The binder covered a mostly helical patch of ribonuclease VapC9 from Archaeoglobus fulgidus, where aromatic and aliphatic side chains lay among charged ones. It was a 117-residue nanobody (VHH) that reached this surface with all three binding loops, CDR1, CDR2 and CDR3. The structures and binding effects described here, however plausible, were computed rather than measured.

Target sequence: MEADRGRNNKVRCAVVDTNVLMYVYLNKADVVGQLREFGFSRFLITASVKRELEKLEMSLRGKEKVAARFALKLLEHFEVVETESEGDPSLIEAAEKYGCILITNDKELKRKAKQRGIPVGYLKEDKRVFVELLD

Starting binder: QLQLVESGGGLVQAGGSMRLSCAASGSIIDDVMGWHRQAPGKQRELVAAILDDAAVYDDSVKGRFTISRDNTKNTVYLQMNSLKVEDTAVYYCARIDLFNLAEVDYWGQGTQVTVSS

Structure prediction before any mutation:
């Protein structure tokens, strides 16, 4: 992780994968607070992924259901954006369209985002936010 | 300002049960509500939290304690079963920050629970 990876002082936005938000409950991760410390002040989710989480929550049980409900409540504080694509592709589309970082632990989604020049971040140890900026 | 008033504490023998109530002065329907406890000489610790009907528990109380809420009465409950001497503490009702479950926005006054052997 390198401090000189092209970070800017401009106002920044983040598209946050809902699986990352589930760790607010699952591991008491202060995801939004840490992202704000990195300078991200706008938080986005796609309508497609929000709908998928709503459906998933209905079918989940136990701690995962609770985690999904907490994530959905947190999303009430996010900007919801429409996309042409659905699911994971919609997160890439939104991050590219709005010039946002993508926060996800999904290795394939990170790879696809990087191929398109989209900066990425993730949770290390399901708690600590790490940001990988493009040089 | 939201005010939180606990009731239902007292003395109970180990193995017994007790229910705590927390009356809120306003609507709590959109809030994360919870119970913390503070044993003598120890820091206040989260016992349970609830958002809507979804609950989380500290490992030490799982299976023994149940948090619940009645939104029509703006009241949160903590049902405590199979009580142990180690559960002796002042129990506080709290409104907990949604973004950081380690932070509390408002505390109640607390109610003493004493579990005798």
């Amino acid at each position: 992780m390198e401090a000189d990876r092209g970070r800017n002082n401009k106002v920044r936005c983040a598209v946050v994968d809902t699986n990352v938000l589930m760790y607010v409950y699952l591991n008491k991760a202060d995801v939004v607070g840490q992202l704000r410390e990195f300078g991200f002040s706008r938080f986005l989710i796609t309508a497609s992924v929000k709908r998928e989480l709503e459906k998933l929550e209905m079918s989940l049980r136990g701690k995962e259901k609770v985690a999904a409900r907490f994530a959905l409540k947190l999303l009430e504080h996010f900007e919801v954006v429409e996309t042409e694509s659905e699911g994971d592709p919609s997160l890439i589309e939104a991050a590219e369209k709005y010039g946002c970082i993508l926060i996800t632990n999904d290795k394939e989604l990170k790879r696809k985002a990087k191929q398109r020049g989209i900066p990425v971040g993730y949770l290390k140890e399901d708690k600590r936010v790490f940001v990988e900026l493009l040089d | 300002q939201l005010q939180l008033v606990e009731s239902g504490g007292g003395l109970v023998q180990a193995g017994g049960s007790m229910r705590l109530s927390c009356a809120a002065s306003g609507s709590i329907i959109d809030d994360v509500m919870g119970w913390h406890r503070q044993a003598p000489g120890k820091q206040r610790e989260l016992v349970a939290a609830i958002l809507d009907d979804a609950a989380v528990y500290d490992d030490s109380v799982k299976g023994r304690f149940t948090i619940s809420r009645d939104n029509t009465k703006n009241t949160v409950y903590l049902q405590m079963n199979s009580l142990k001497v180690e559960d002796t503490a002042v129990y506080y009702c709290a409104r907990i920050d949604l973004f950081n479950l380690a932070e509390v926005d408002y505390w109640g006054q607390g109610t003493q629970v004493t579990v005798s052997s």

Residues were numbered sequentially along each chain, not by an antibody scheme. Each trial edited the reference, meaning the best binder up to that point, and was compared with it.

## Trial 1: A102E

Binder A102, in CDR3, had no stable contact with the target. With A102E, the binder was predicted to bind more avidly, and the edit was carried forward. The glutamate lay against target K28 and formed a salt bridge with target K127. A longer, negative side chain probably helped by reaching lysines that alanine could not engage.

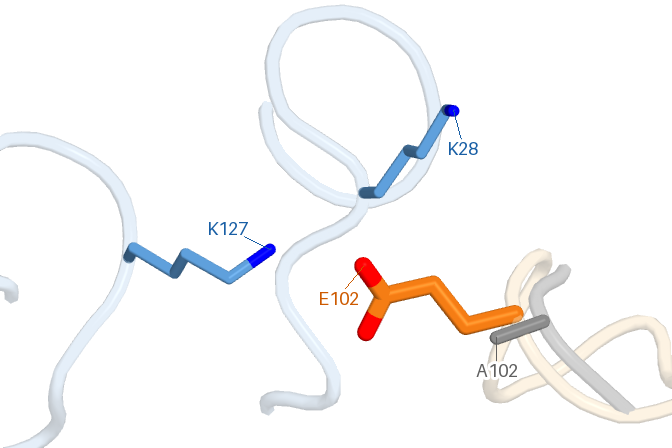
A102E beside target K28 and K127, with the old side chain in gray, the new one in orange and target residues in blue. The close-ups each come from a single predicted structure, whose polar contacts are dashed; the description keeps to bonds found in a majority of the models.

## Trial 2: V32P + V56D

Binder V32, in CDR1, rested on target F70, and binder V56, in CDR2, on target Y25. Against the reference, V32P + V56D had a large advantage in predicted binding, and both edits were kept.

Proline stayed on F70. The aspartate hydrogen-bonded to Y25 and to the backbone of target K63, fitting against both residues and target G62 and V66. Binder A49 also met Y25, and binder L51 gained a backbone hydrogen bond with target R69. The aspartate's hydrogen bonds may have anchored CDR2 while proline stiffened CDR1, but the trial did not separate their effects.

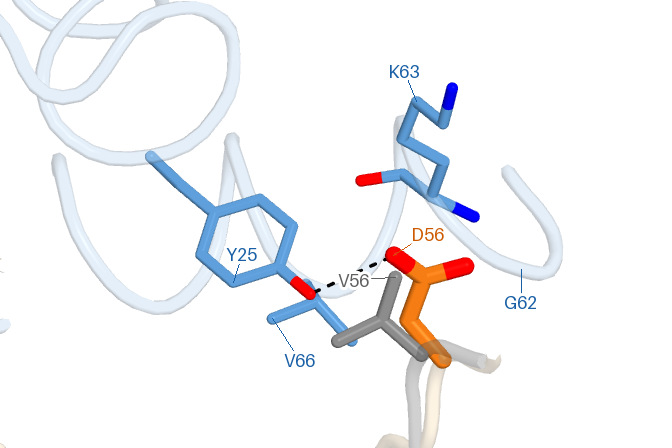
V56D with target Y25, G62, K63 and V66, the old binder laid onto the new pose.

## Trial 3: D30E + L51Q

Binder D30, in CDR1, formed a salt bridge with target K73, while L51, in CDR2, lay across target R69, F70 and K73. Within the binder, D30E + L51Q sharply decreased predicted affinity, and the reference stood. The variant could not be placed reliably on the target, so its contacts were unknown. A polar amide may have suited F70 poorly, or the longer acid may have misaligned with K73.

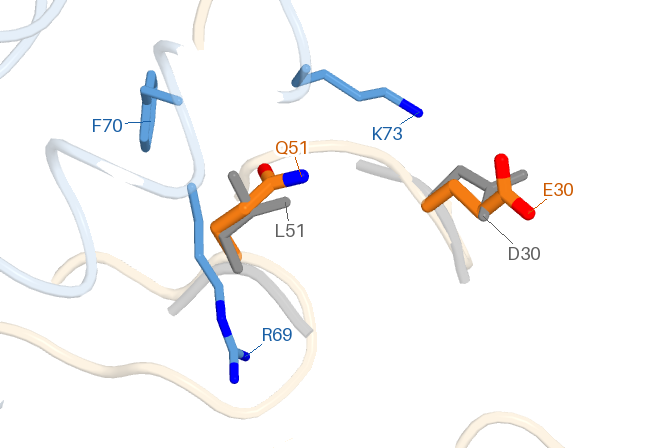
L51Q and D30E with target R69, F70 and K73.

## Trial 4: D97N

Binder D97, in CDR3, only grazed target F70. With D97N, the binder was expected to hold the target more tightly, and this variant became the reference. The asparagine had no lasting contact with the target, so contacts did not explain the gain. Removing a charge near a hydrophobic surface was one possible cause.

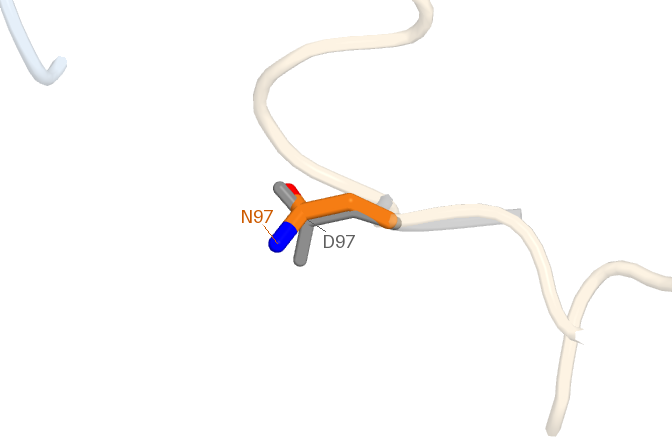
D97N, with no target residue close enough to be drawn.

## Trial 5: L98D + E102Y

In the binder's CDR3, L98 sat against target F70, K73 and L74, and E102 touched target K28 and paired with target K127. Comparing L98D + E102Y with the reference gave the reference a large advantage in predicted binding.

The aspartate kept K73 and hydrogen-bonded to target H77, but left F70 and L74 and came near the like charge of target E76. The tyrosine retained K28 without the salt bridge. Lost hydrophobic contact and poorer charge pairing probably both counted.

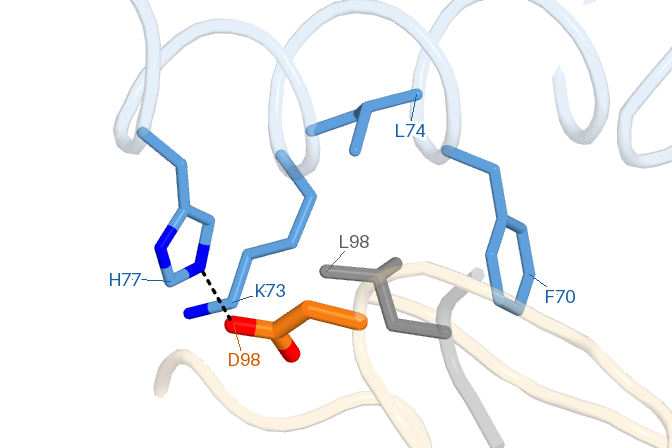
L98D with target F70, K73, L74 and H77.

## Trial 6: A55T

Binder A55, in CDR2, brushed target G62 and V66. The A55T edit left predicted affinity about the same and was not kept. Threonine touched those residues just as lightly, although binder I96 gained contact with target F70. Position 55 seemed too peripheral for a small addition to matter.

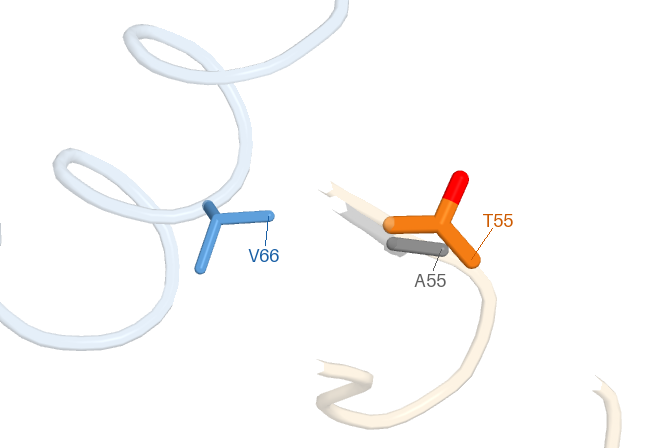
A55T next to target V66.

## Trial 7: N100Y + L101Y

In the binder's CDR3, N100 touched target D30, and L101 nestled among target V24, Y25, K28 and F70. With N100Y + L101Y, the binder was predicted to bind far less avidly, and the pair was dropped.

Y100 met target D30 and G33. Y101 hydrogen-bonded to target K127 and the backbone of target N27, K28 and A29, but left Y25 and F70. Binder D52 also lost its salt bridge with target R69. The bulky rings may have shifted the binder at a cost that the new hydrogen bonds could not repay.

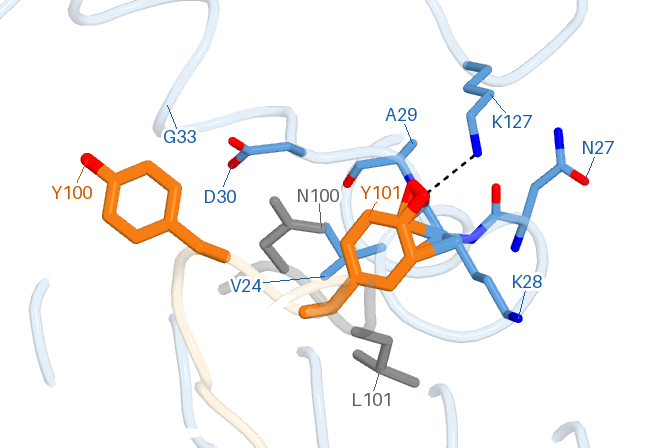
L101Y and N100Y with target V24, N27, K28, A29, D30, G33 and K127.

## Trial 8: D53Y

Binder D53, in CDR2, formed a salt bridge with target R69. In predicted binding, D53Y versus the reference was roughly a tie, so the aspartate stayed. The tyrosine found no steady partner, and binder L51 lost its backbone hydrogen bond with R69. The salt bridge seemed dispensable, perhaps because neighboring binder D52 also paired with that arginine.

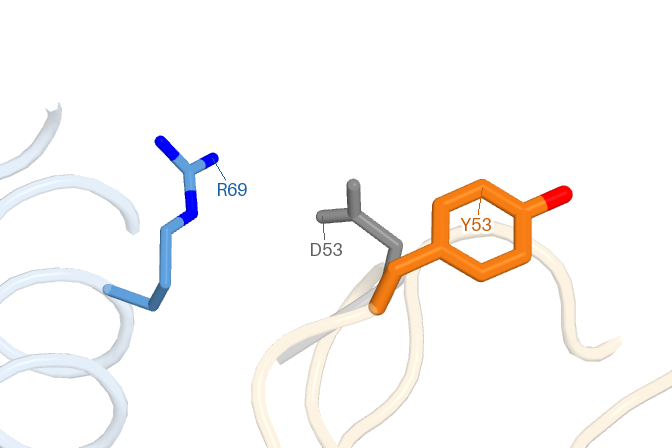
D53Y and target R69.

## Trial 9: D56S + L101I

Binder D56 hydrogen-bonded to target Y25 and the backbone of target K63, while binder L101 contacted target V24, Y25, K28 and F70. Together, D56S + L101I decreased the binder's modelled affinity, and neither edit was kept. Serine preserved the bond to Y25 but lost the backbone bond and the contact with target G62, and isoleucine no longer reached V24. Shorter reach at either position could have explained the decline.

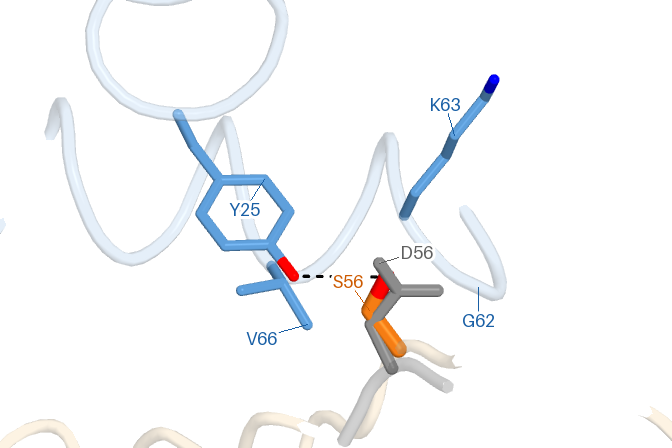
D56S with target Y25, G62, K63 and V66.

## Trial 10: L101R

Binder L101 lay between target V24, Y25, K28 and F70. With L101R, the binder was expected to bind much as before, and leucine was retained. Arginine gave up V24 and F70 and approached the positive charges of target K28 and K63, yet still leaned on Y25 and K28 and hydrogen-bonded to the Y25 backbone. Its long aliphatic stem and the new bond may have offset the losses.

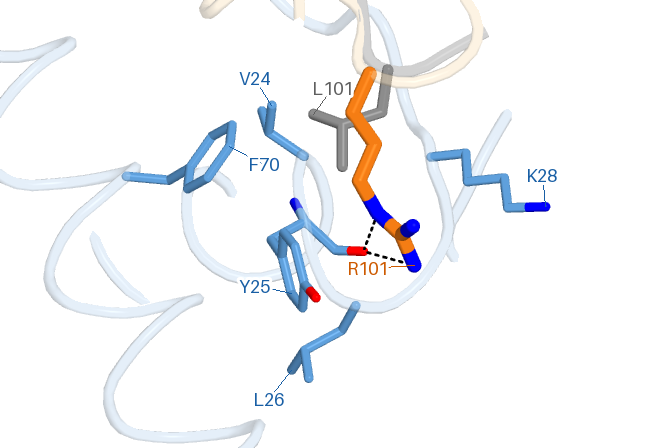
L101R with target V24, Y25, L26, K28 and F70.

## Trial 11: P32V + L101P

Binder P32 rested on target F70, which binder L101 also touched along with target V24, Y25 and K28. Set against P32V + L101P, the reference had a large advantage in computed binding and stayed in place.

Both new residues kept the same partners, but in CDR2, binder L51, D52 and A54 lost packing against target F70, R69 and V66, respectively. Because proline restricts the backbone, removing one and adding another may have changed the loop shapes and how the binder sat.

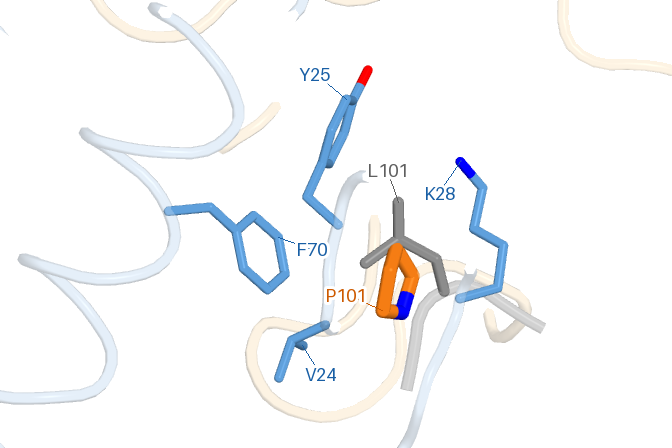
L101P with target V24, Y25, K28 and F70.

## Trial 12: L51T + D52Q

In the binder's CDR2, L51 spanned target R69, F70 and K73, and D52 formed a salt bridge with R69. The L51T + D52Q change lowered predicted affinity and was set aside. Threonine kept F70 and the backbone hydrogen bond with R69, but no longer lay along R69 or K73. Glutamine replaced the salt bridge with a hydrogen bond, and binder D56 lost its bond to the target K63 backbone. Less hydrophobic coverage, the missing charge or both were likely responsible.

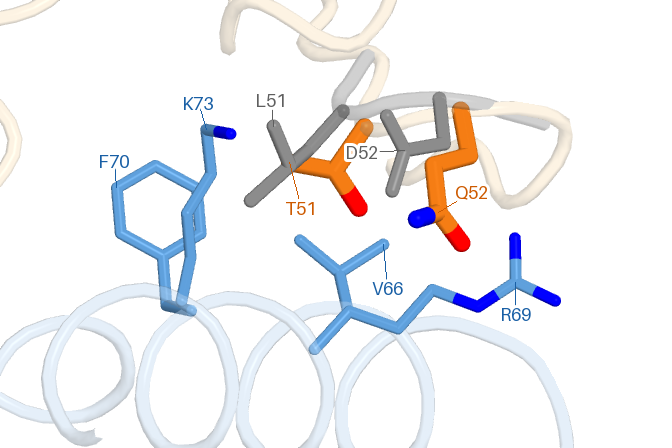
L51T and D52Q with target V66, R69, F70 and K73.

## Trial 13: D56I + F99V

Binder D56 hydrogen-bonded to target Y25 and the target K63 backbone, and F99, in CDR3, covered target V32, L74 and H77. With D56I + F99V, the binder was predicted to bind much more weakly, and the reference was unchanged. No trustworthy pose emerged, leaving any explanation tentative. Isoleucine's side chain could not supply the aspartate's hydrogen bonds, and valine offered much less surface than a phenyl ring.

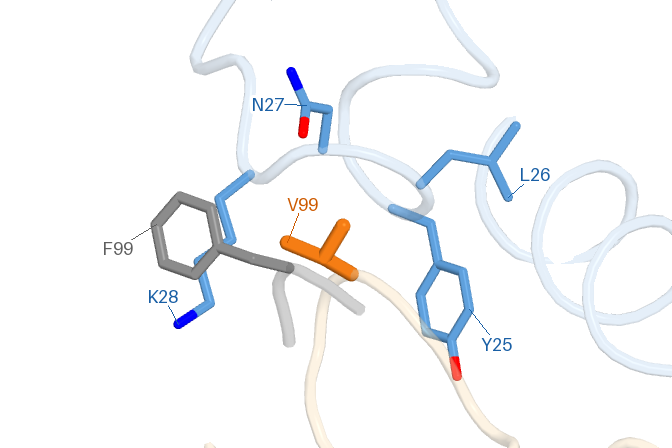
F99V with target Y25, L26, N27 and K28, the old binder laid onto the new pose.

## Trial 14: L51I + F99H

Binder L51 contacted target R69, F70 and K73, and binder F99 contacted target V32, L74 and H77. Between L51I + F99H and the reference, predicted binding slightly favored the reference. Isoleucine kept the leucine's partners and added target V66, while histidine held V32 and L74 but lost H77. Binder D56 also lost its bond to the target K63 backbone. The cost may have been small because both replacements roughly preserved size and shape.

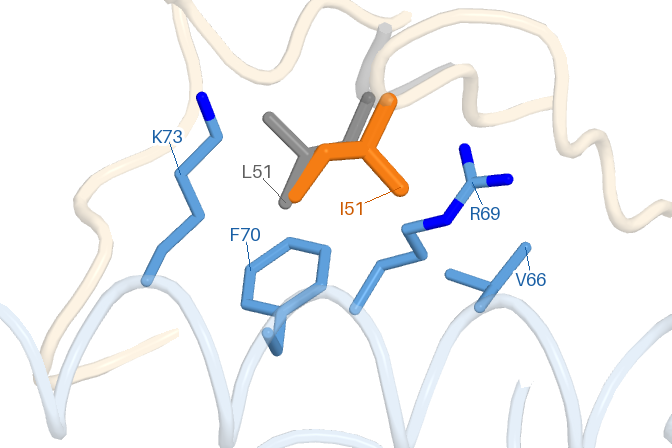
L51I with target V66, R69, F70 and K73.

## Trial 15: E102A

Binder E102 lay against target K28 and formed a salt bridge with target K127. Within the binder, E102A decreased predicted affinity, so the glutamate stayed. Alanine only skimmed K28 and could not pair with K127. This mirrored trial 1 and supported the inference that an acid suited these lysines.

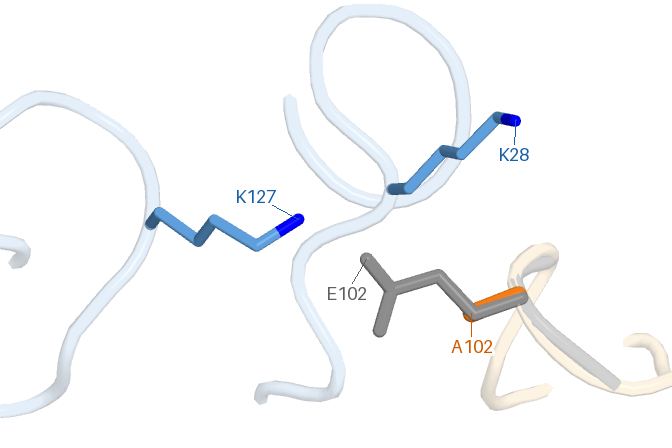
E102A with target K28 and K127.

## Trial 16: D53E

Binder D53 paired with target R69. With D53E, the binder was expected to bind about as well as before, and the edit was not carried forward. The glutamate lost the salt bridge and sat near the like charge of target E57, while binder I96 gained contact with target F70. As with D53Y, the result suggested that this bridge contributed little.

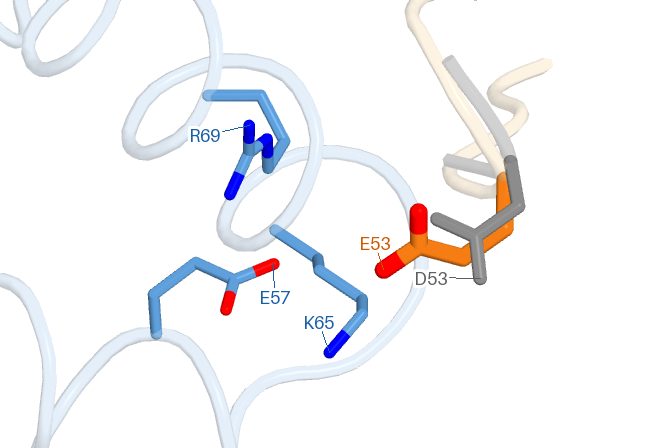
D53E with target E57, K65 and R69.

## Trial 17: D30Q + L98F

Binder D30 formed a salt bridge with target K73, and binder L98 fitted against target F70, K73 and L74. For D30Q + L98F versus the reference, the predicted binding advantage went to the reference by a wide margin.

Glutamine made only a hydrogen bond to K73. Phenylalanine traded F70 for target H77, and adjacent binder F99 lost target V32. The ring may have crowded its neighbor, though the lost charge pair could have mattered as much.

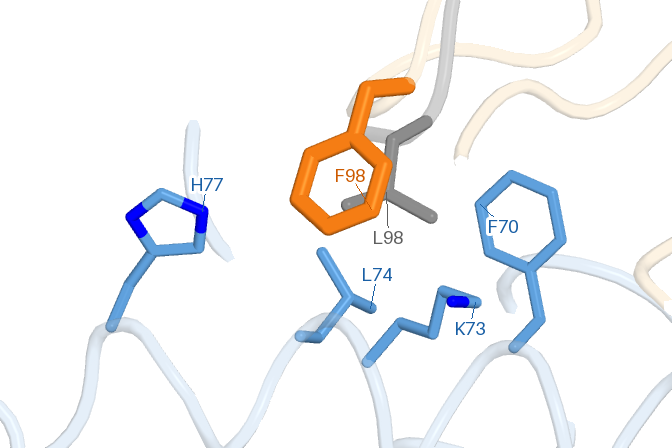
L98F with target F70, K73, L74 and H77.

## Trial 18: F99N

The ring of binder F99 lay on target V32, L74 and H77. On its own, F99N reduced the binder's computed affinity, and phenylalanine was retained. Asparagine made only glancing contacts with target V24, A29, D30, V31, V32 and L74. A small polar side chain probably could not cover this largely hydrophobic patch.

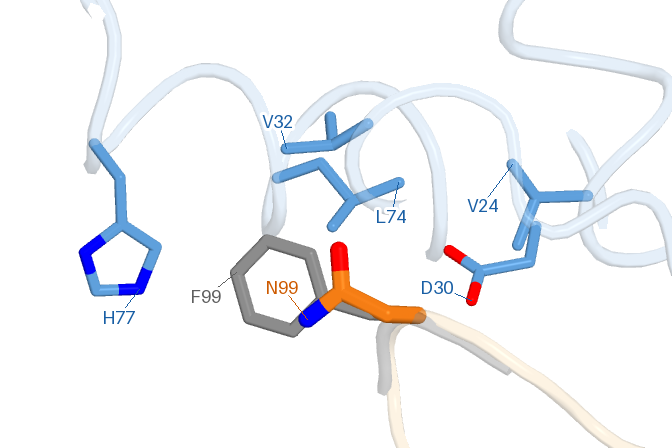
F99N with target V24, D30, V32, L74 and H77.

## Trial 19: A49S + D56Y

In the binder's CDR2, A49 lightly touched target Y25, while D56 hydrogen-bonded to Y25 and the target K63 backbone. With A49S + D56Y, the binder was predicted to bind far less avidly, and the edits were discarded. Neither new residue held a stable contact. Binder L51 came away from target R69 and K73, and binder D30 approached the like charge of target E76. Tyrosine may have been too large for the aspartate's niche, although a role for the serine could not be excluded.

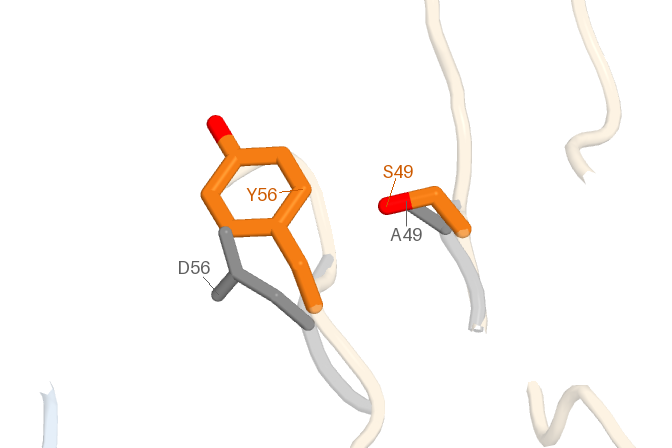
D56Y and A49S, the old binder laid onto the new pose, with no target residue close enough to be drawn.

## The best design and what the predictions favored

The best design was the reference established in trial 4, carrying V32P + V56D + D97N + A102E. It was predicted to bind far better than the starting binder, and its interface was modelled with confidence.

Final binder: QLQLVESGGGLVQAGGSMRLSCAASGSIIDDPMGWHRQAPGKQRELVAAILDDAADYDDSVKGRFTISRDNTKNTVYLQMNSLKVEDTAVYYCARINLFNLEEVDYWGQGTQVTVSS

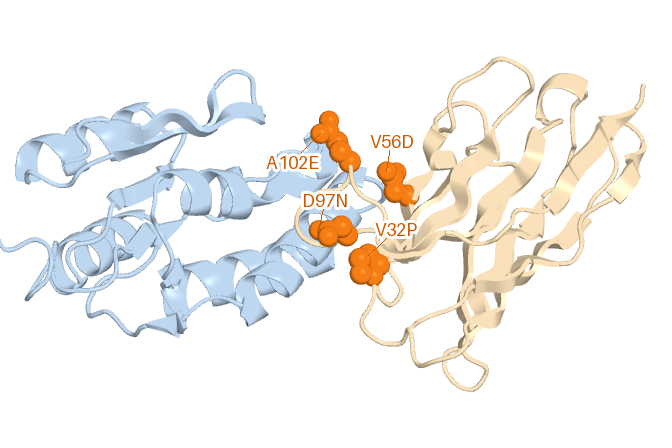
The whole final complex, with the target in pale blue, the binder in pale orange and side chains that differ from the start as orange spheres.

The predictions favored a hydrophobic center, with binder P32, L51 and L98 gathered around target F70 and binder F99 covering target V32, L74 and H77. The case for a large hydrophobic side chain at 99 had support from a single edit, whereas proline at 32 and aliphatic residues at 51 and 98 were tested only in paired edits.

Around that center, they favored well-placed acids: binder D56 for hydrogen bonds to target Y25 and the K63 backbone, and binder E102 for target K28 and K127. Paired edits also suggested keeping binder D30 and D52 opposite target K73 and R69, respectively. Negative charge did not help everywhere, since binder position 97 did better as a neutral amide and 53 tolerated losing its salt bridge. Position 55 accepted threonine, and 101 did about equally well with leucine or arginine.

The predictions argued against a small polar residue at binder position 99 and against removing the acid at 102. They also disfavored combinations that replaced D56, made 51 polar, put an acid or a ring at 98, or placed tyrosine or proline at 101.